Designing a minibinder against an Mrr domain protein from Delftia

The target was a Delftia protein containing a type IV restriction endonuclease Mrr domain. The site centered on a helix with a hydrophobic face, bordered by strands and loops carrying charged side chains.

Target sequence: MDERSADRFATSLVALSLIRAGFEVRESVRFGSNVIDILANRLEDDGSETIFGVECKWVRLLNNLHRENYFAQASALTLNSFPIEVAVVIGDGAQIRVTPALQKHMVFDASEITVEPL

Starting minibinder, 74 residues: MTEEEKEENKIVEAKFKYFAIAIPAKTLRKLIKQVDESIFELETYGDKGKSERNLKRLRSFRRILVKILERAEQ

Co-folded model of the target and the binder:
Amino acid sequence: MDERSADRFATSLVALSLIRAGFEVRESVRFGSNVIDILANRLEDDGSETIFGVECKWVRLLNNLHRENYFAQASALTLNSFPIEVAVVIGDGAQIRVTPALQKHMVFDASEITVEPL
Amino acid sequence: MTEEEKEENKIVEAKFKYFAIAIPAKTLRKLIKQVDESIFELETYGDKGKSERNLKRLRSFRRILVKILERAEQ
């Protein structure tokens, strides 16, 4: 449950940012055998809809190369034809990293926040 | 740096049963303000059928943020 508690804080930070950006946000959304932490949708001015999932993960410390590889792999996820964006809480250094599409909506500087499982 | 600025840059630390958090007081207060603004906007202008889920999330998150602040003041 330790990693889950840190994940829930990261989820709340991302959810706040998306709500402020005008998204409707749902948590713990089931897609078949998968559960994603956030499903976000927003109706754009041109009538199109922006939809993505967010997976919030706490990751045990790895060196910088391992963190970049993990982030890249997680950022490539797709579920049912829409991308899964990733917020990663990195235990050593306690930085929340987000994928580029998610970054533009964030209202916080994740580098200021430290979250560690006990 | 003024005493007020020094206080705002202070790191607030809180330890919960399964995790610990450290966050600048300025950032914590900013997050609470942003949560309160979003709650107000949803309560005032939001679609009642769609806003209730987000209101529940924001209120729950606000409680966590306030707990962090309270533990730092103990």
């Amino acid at each position: 449950m330790d990693e889950r508690s840190a994940d829930r804080f990261a989820t709340s930070l991302v959810a706040l940012s998306l709500i402020r950006a005008g998204f409707e946000v749902r948590e713990s959304v089931r897609f078949g055998s998968n559960v994603i932490d956030i499903l976000a949708n927003r109706l754009e001015d041109d009538g199109s809809e922006t939809i993505f999932g967010v997976e919030c993960k706490w990751v045990r410390l790895l060196n910088n190369l391992h963190r970049e590889n993990y982030f890249a792999q997680a950022s490539a996820l797709t579920l049912n034809s829409f991308p899964i964006e990733v917020a990663v809480v990195i235990g050593d250094g306690a930085q929340i990293r987000v994928t580029p599409a998610l970054q533009k909506h964030m209202v916080f500087d994740a580098s200021e926040i430290t979250v560690e499982p006990l | 740096m003024t005493e007020e600025e020094k206080e705002e840059n202070k790191i607030v630390e809180a330890k919960f049963k399964y995790f610990a958090i450290a966050i600048p007081a300025k950032t914590l207060r900013k997050l609470i303000k942003q949560v309160d603004e979003s709650i107000f906007e949803l309560e005032t202008y939001g679609d009642k059928g769609k806003s209730e889920r987000n209101l529940k999330r924001l209120r729950s998150f606000r409680r966590i943020l306030v707990k962090i602040l309270e533990r730092a003041e103990q």

All structures here were computed, and every binding effect is a prediction rather than a measurement.

In the starting model, binder helices 2 and 3 covered target F9, L13, L16 and I19, with salt bridges to target R20, E24 and E27 alongside. The end of binder helix 1 made backbone hydrogen bonds to the target's C-terminal stretch, T114 to L118. In each round, a script made a substitution in the best design so far, called the parent.

In round 1, R57K was predicted to be neutral for binding. On binder helix 3, R57 had formed a salt bridge with target E27. Lysine kept that bridge, packed against target S12, A15 and I19, and hydrogen bonded to S12, but also came near the positive target R8. Either cation seemed able to serve here, and the parent stayed.

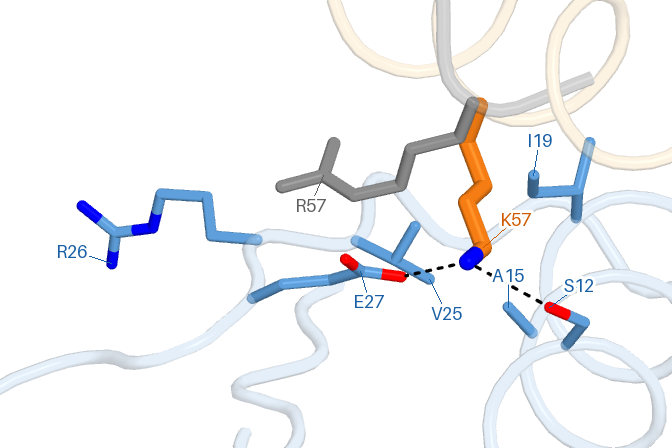
R57K near target S12, A15, I19 and E27, with the old side chain gray, the new one orange and target residues blue. Here and below, any dashes link polar atoms that lie close in one sampled model; the text counts only contacts that most of the models share.

Round 2 tried I21G, which amounted to a neutral change in predicted binding. Binder I21, on helix 1, had rested against target F9, I113 and V115, whereas glycine only grazed target D92. The binder shifted, losing contacts with target L118 while its I11 met target R8 and F9. The new packing may have offset the losses. The substitution was not kept.

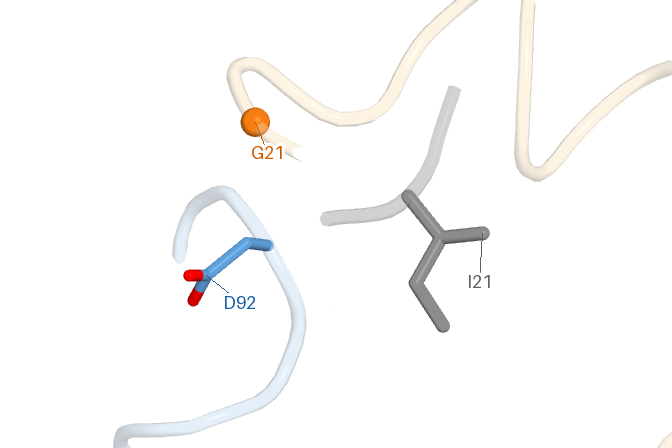
I21G near target D92, with the old binder overlaid on the new pose.

In round 3, R53E kept modeled binding steady. Binder R53, on helix 3, had paired with target E24 while lying close to the like-charged R26. Glutamate gave up both, and elsewhere binder E41 gained a salt bridge to target R20. Removing an attraction together with a repulsion may have been an even trade. The parent remained.

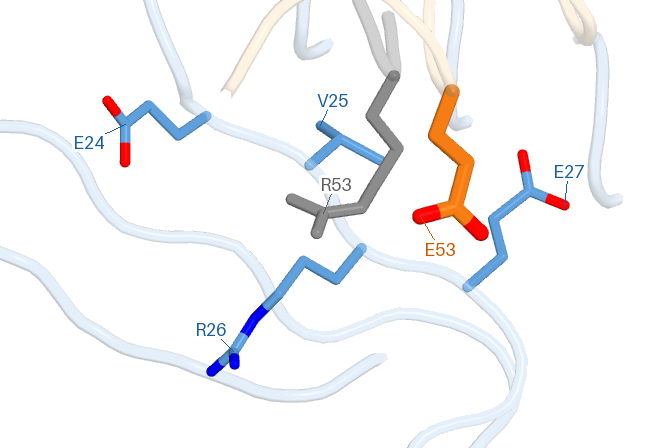
R53E beside target E24, V25, R26 and E27.

As far as predicted binding went, V35M in round 4 was strongly detrimental. Both side chains reached from binder helix 2 to target L16, but with methionine, binder F61 lost its contact with L16 and binder I64 lost target F9. The longer side chain probably crowded its neighbors on the hydrophobic face, and valine stayed.

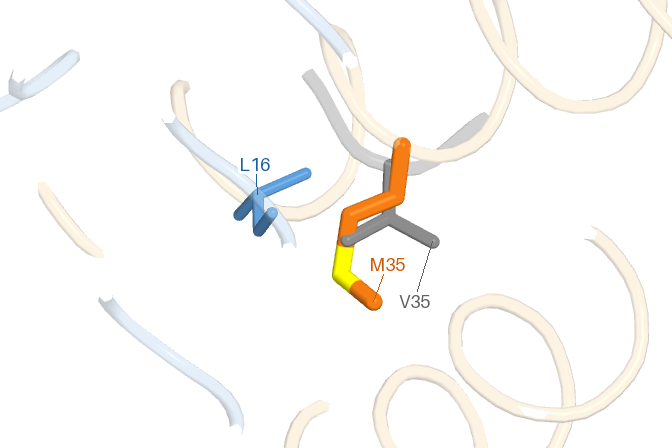
V35M beside target L16.

With T27E installed in round 5, the design was predicted to be a superior binder. On binder helix 2, T27 had hydrogen bonded to target E112 and leaned on I113. Glutamate kept the I113 contact and bonded to the backbone of target D109 instead, plausibly because its carboxylate is a good acceptor with a longer reach. Binder F19 also gained target F9, and binder E41 paired with target R20, although binder Q34 and N54 lost hydrogen bonds. This design became the parent.

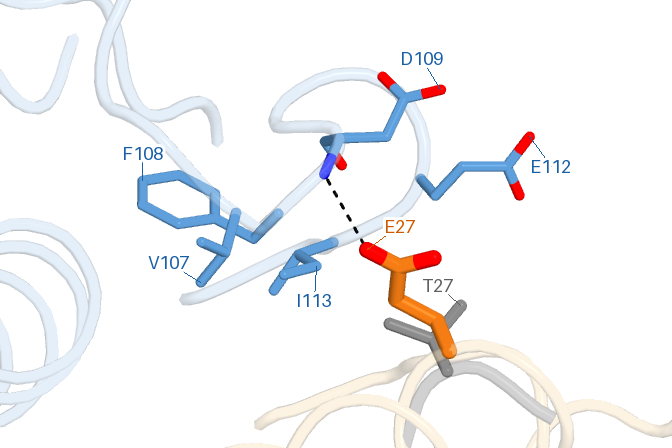
T27E among target V107, F108, D109, E112 and I113.

With S38D in round 6, expected affinity decreased sharply. Binder S38, on helix 2, had hydrogen bonded to target R20, and aspartate turned this into a salt bridge. However, binder E41 lost its own bridge to R20, and binder F19 came off target F9. The acids may have competed for the same arginine, so the new ion pair merely displaced an existing one. Serine was retained.

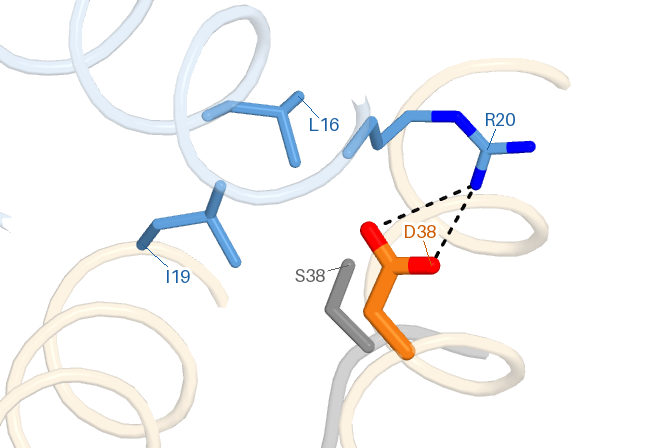
S38D near target L16, I19 and R20.

In round 7, D47E was computed to be neutral for binding. This binder loop position had no lasting contact with the target as either residue, so lengthening the side chain while keeping its charge presumably mattered little. The parent was unchanged.

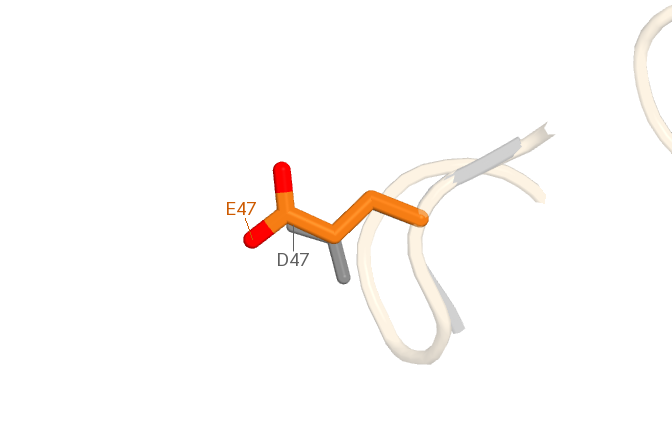
D47E, with no target residue near enough to draw.

Round 8 brought Y18N, a large setback in predicted binding. On binder helix 1, Y18 had lain against target D2 and S5, its backbone bonded to that of target L118. Asparagine only brushed target E3, and farther away binder E27 lost its hold on target D109 and I113. The broad aromatic ring likely helped seat the binder in a way that a small amide could not. Tyrosine stayed.

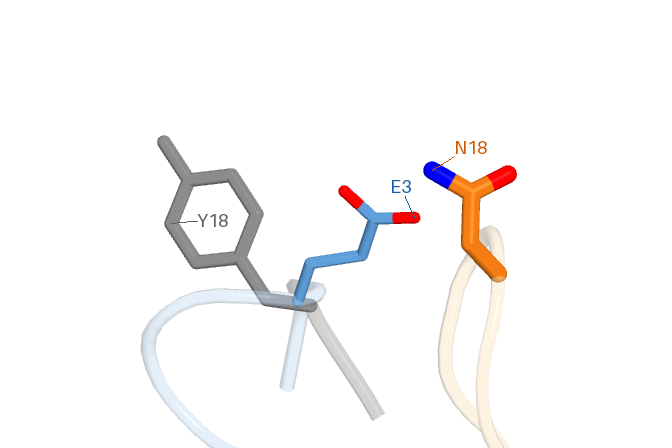
Y18N near target E3, with the old binder overlaid on the new pose.

In round 9, A20S greatly lowered modeled binding. Binder A20, on helix 1, had touched target L118 and shared a backbone hydrogen bond with target E116. Serine kept neither, and as the binder shifted, its Y18 and A22 lost their backbone bonds too. A hydroxyl may have been a poor fit where a plain methyl group met leucine. The substitution was dropped.

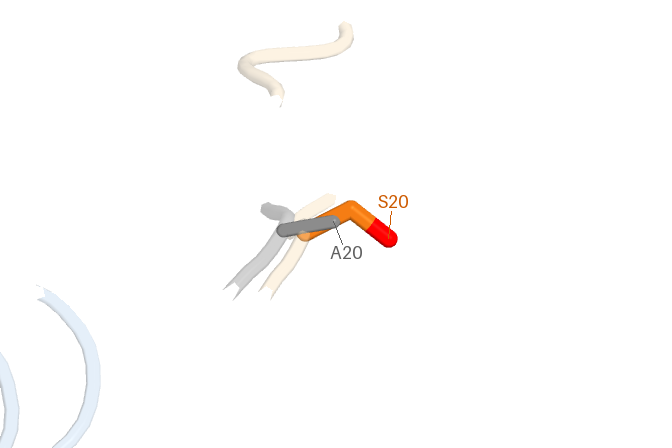
A20S, with the old binder superimposed on the new pose.

For predicted binding to the target, E41G in round 10 was detrimental. Glycine removed the salt bridge from binder helix 2 to target R20 and made no stable contact of its own. The missing charge is a likely cause, though glycine also tends to destabilize helices. The parent kept E41.

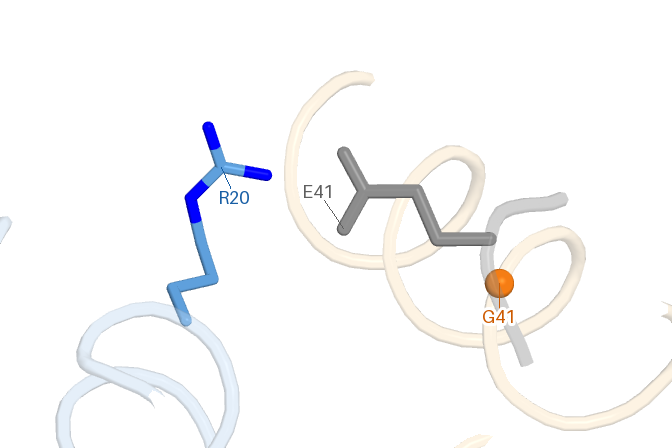
E41G beside target R20.

Round 11 installed R53E again, now alongside T27E, and the result was predicted to be a far inferior binder. In this parent, binder R53 only skimmed target R26, and glutamate scarcely reached V25. Yet the binder shifted, and its Y18 and A20 lost their backbone bonds to the target. The local contacts do not explain so large an effect, but a substitution tolerated in one parent evidently need not be tolerated in another. Arginine stayed.

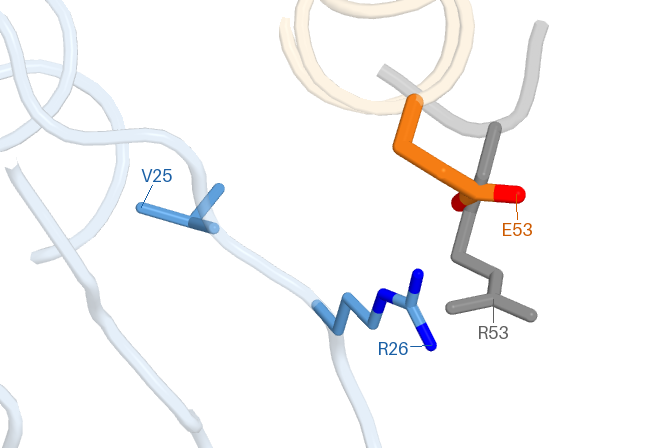
R53E near target V25 and R26.

With E27N on the binder in round 12, expected affinity decreased. Asparagine gave up the target D109 backbone and I113, settling against target F108 and hydrogen bonding to E112, as threonine had. Both shorter, uncharged residues thus fared worse than glutamate, suggesting that its reach, its charge or both suited this target loop. Glutamate was carried forward.

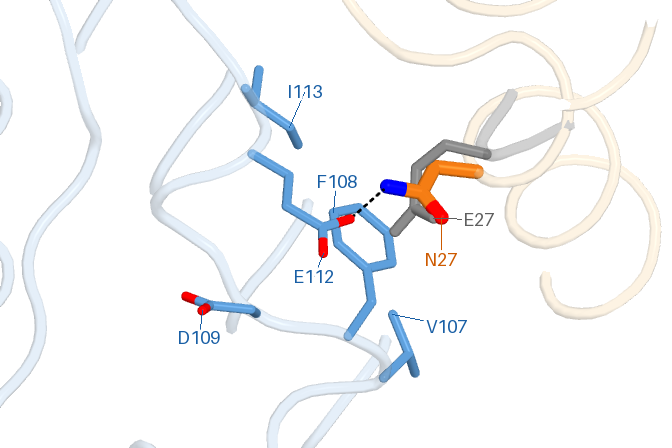
Binder E27N among target F108, D109, E112 and I113.

In round 13, R57I was predicted to be highly unfavorable for binding. Isoleucine could not replace the salt bridge to target E27 and found no consistent partner, and the binder adopted a different pose. Since lysine had been tolerated in the earlier parent, a long, positive side chain here probably helped to position helix 3. R57 remained.

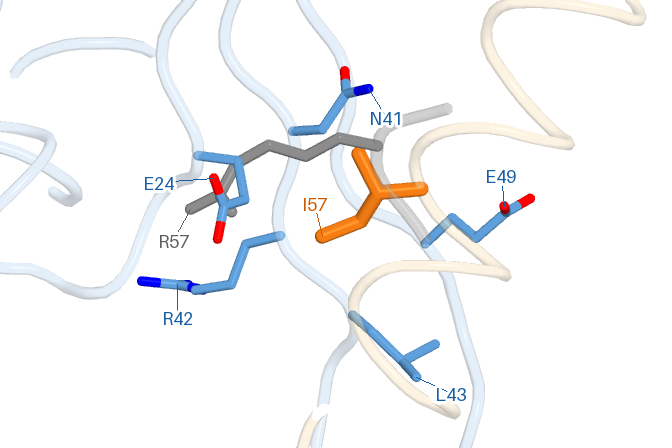
R57I with target E24, N41, R42, L43 and E49, the old binder overlaid on the new pose.

Round 14 tried K30V, a major setback in computed binding. On binder helix 2, K30 had made only glancing contact with target V107. Valine pressed against target S111 and binder K26 paired with target E112, but the binder moved and its Y18 and A20 lost their backbone bonds. Valine's branched shape, which is awkward in helices, may have contributed, as the old contact explains little. Lysine stayed.

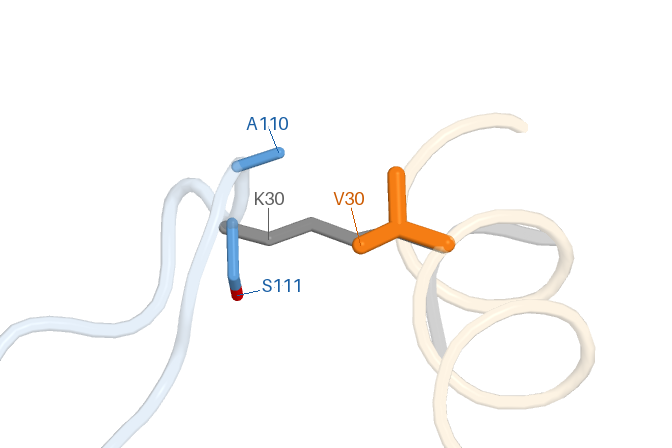
K30V near target A110 and S111, with the old binder overlaid on the new pose.

In round 15, F19L steeply lowered predicted binding. Binder F19, on helix 1, had nestled against target S5 and F9. With leucine, the binder could not be placed reliably, so there were no new contacts to interpret. Hydrophobicity alone was perhaps insufficient without the larger, flat ring. The parent kept phenylalanine.

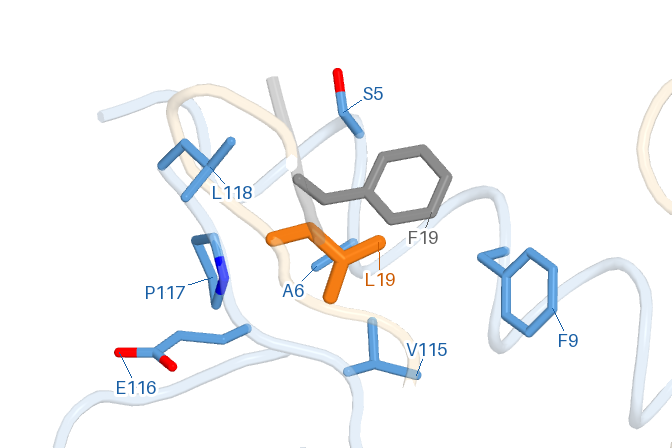
F19L overlaid on the earlier pose, near target S5, A6, F9 and V115 to L118.

As far as modeled binding went, K15F in round 16 was beneficial. Binder K15, on helix 1, had no persistent target contact in this parent, whereas phenylalanine packed against target F9. The binder shifted, bringing its I11 onto target R8 and F9 and its E7 into a salt bridge with R8. Aromatic packing and these added contacts apparently outweighed the loss of the backbone bonds from binder Y18 and A20. This design became the parent.

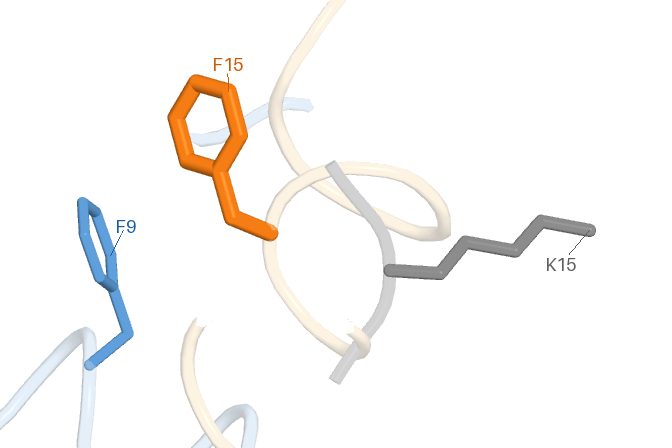
K15F beside target F9, with the old binder overlaid on the new pose.

With K10A installed in round 17, the design was predicted to be an equivalent binder. Lysine and alanine alike only grazed target S5 from binder helix 1, so the long charged side chain seemed to add little. The parent stood.

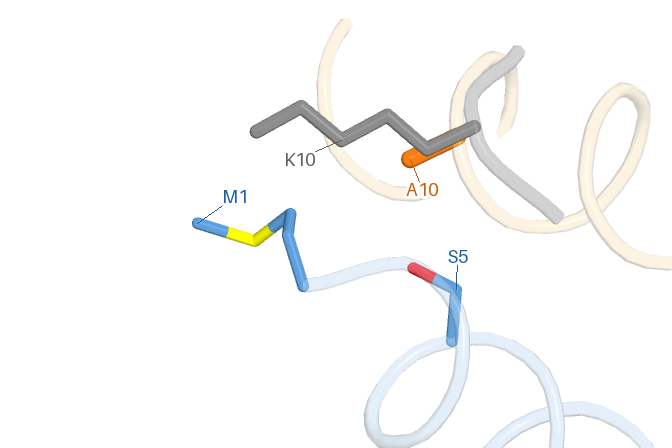
K10A near target M1 and S5.

With I21K in round 18, expected affinity stayed put. Binder I21 had belonged to the starting interface, but in the current pose neither it nor lysine held a contact with the target. That probably explains why so different a side chain was tolerated. It was not adopted.

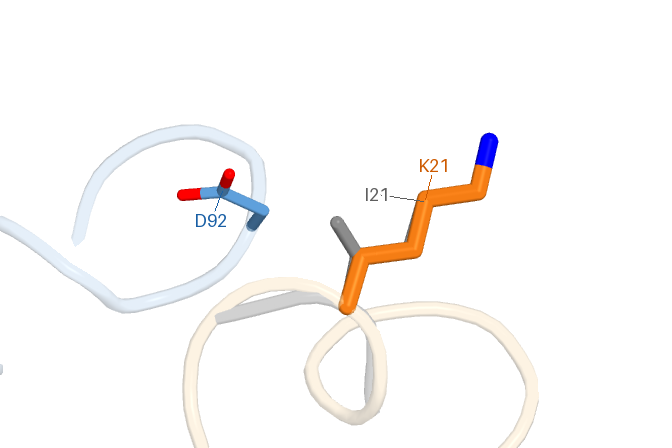
I21K with target D92.

The best design overall carried K15F/T27E. It was predicted to bind far better than the start, and its interface was modeled with confidence.

Final sequence: MTEEEKEENKIVEAFFKYFAIAIPAKELRKLIKQVDESIFELETYGDKGKSERNLKRLRSFRRILVKILERAEQ

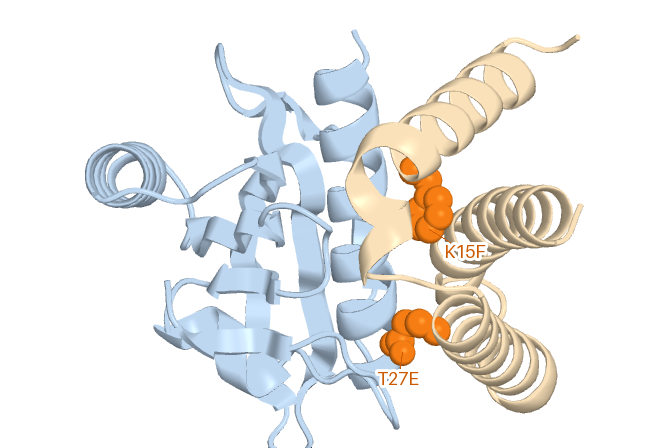
The final complex, with the target pale blue, the binder pale orange and the K15F/T27E side chains as orange spheres.

The predictions favored a binder that covered the target's hydrophobic helix, above all F9. In the final model, binder I11, F15, F19, F61 and L65 surrounded that residue, while binder L31, V35 and L58 met target L13, L16 and I19, respectively. Aromatic rings were preferred at binder positions 15, 18 and 19, with the latter two also reaching target W58, and compact valine was preferred to methionine at 35.

Around that core, the predictions favored glutamate at binder position 27 for the target loop from D109 to E112, and a long cation at binder position 57 for target E27. Near target R20, they favored serine at binder position 38 and glutamate at 41, although the latter's bridge was absent from the final pose. They argued against an acid at binder position 38, serine at 20, valine at 30 and, once T27E was present, a charge reversal at 53. Binder positions 10, 21 and 47 tolerated the substitutions tried, but a faint contact alone did not mean that a position was free to change.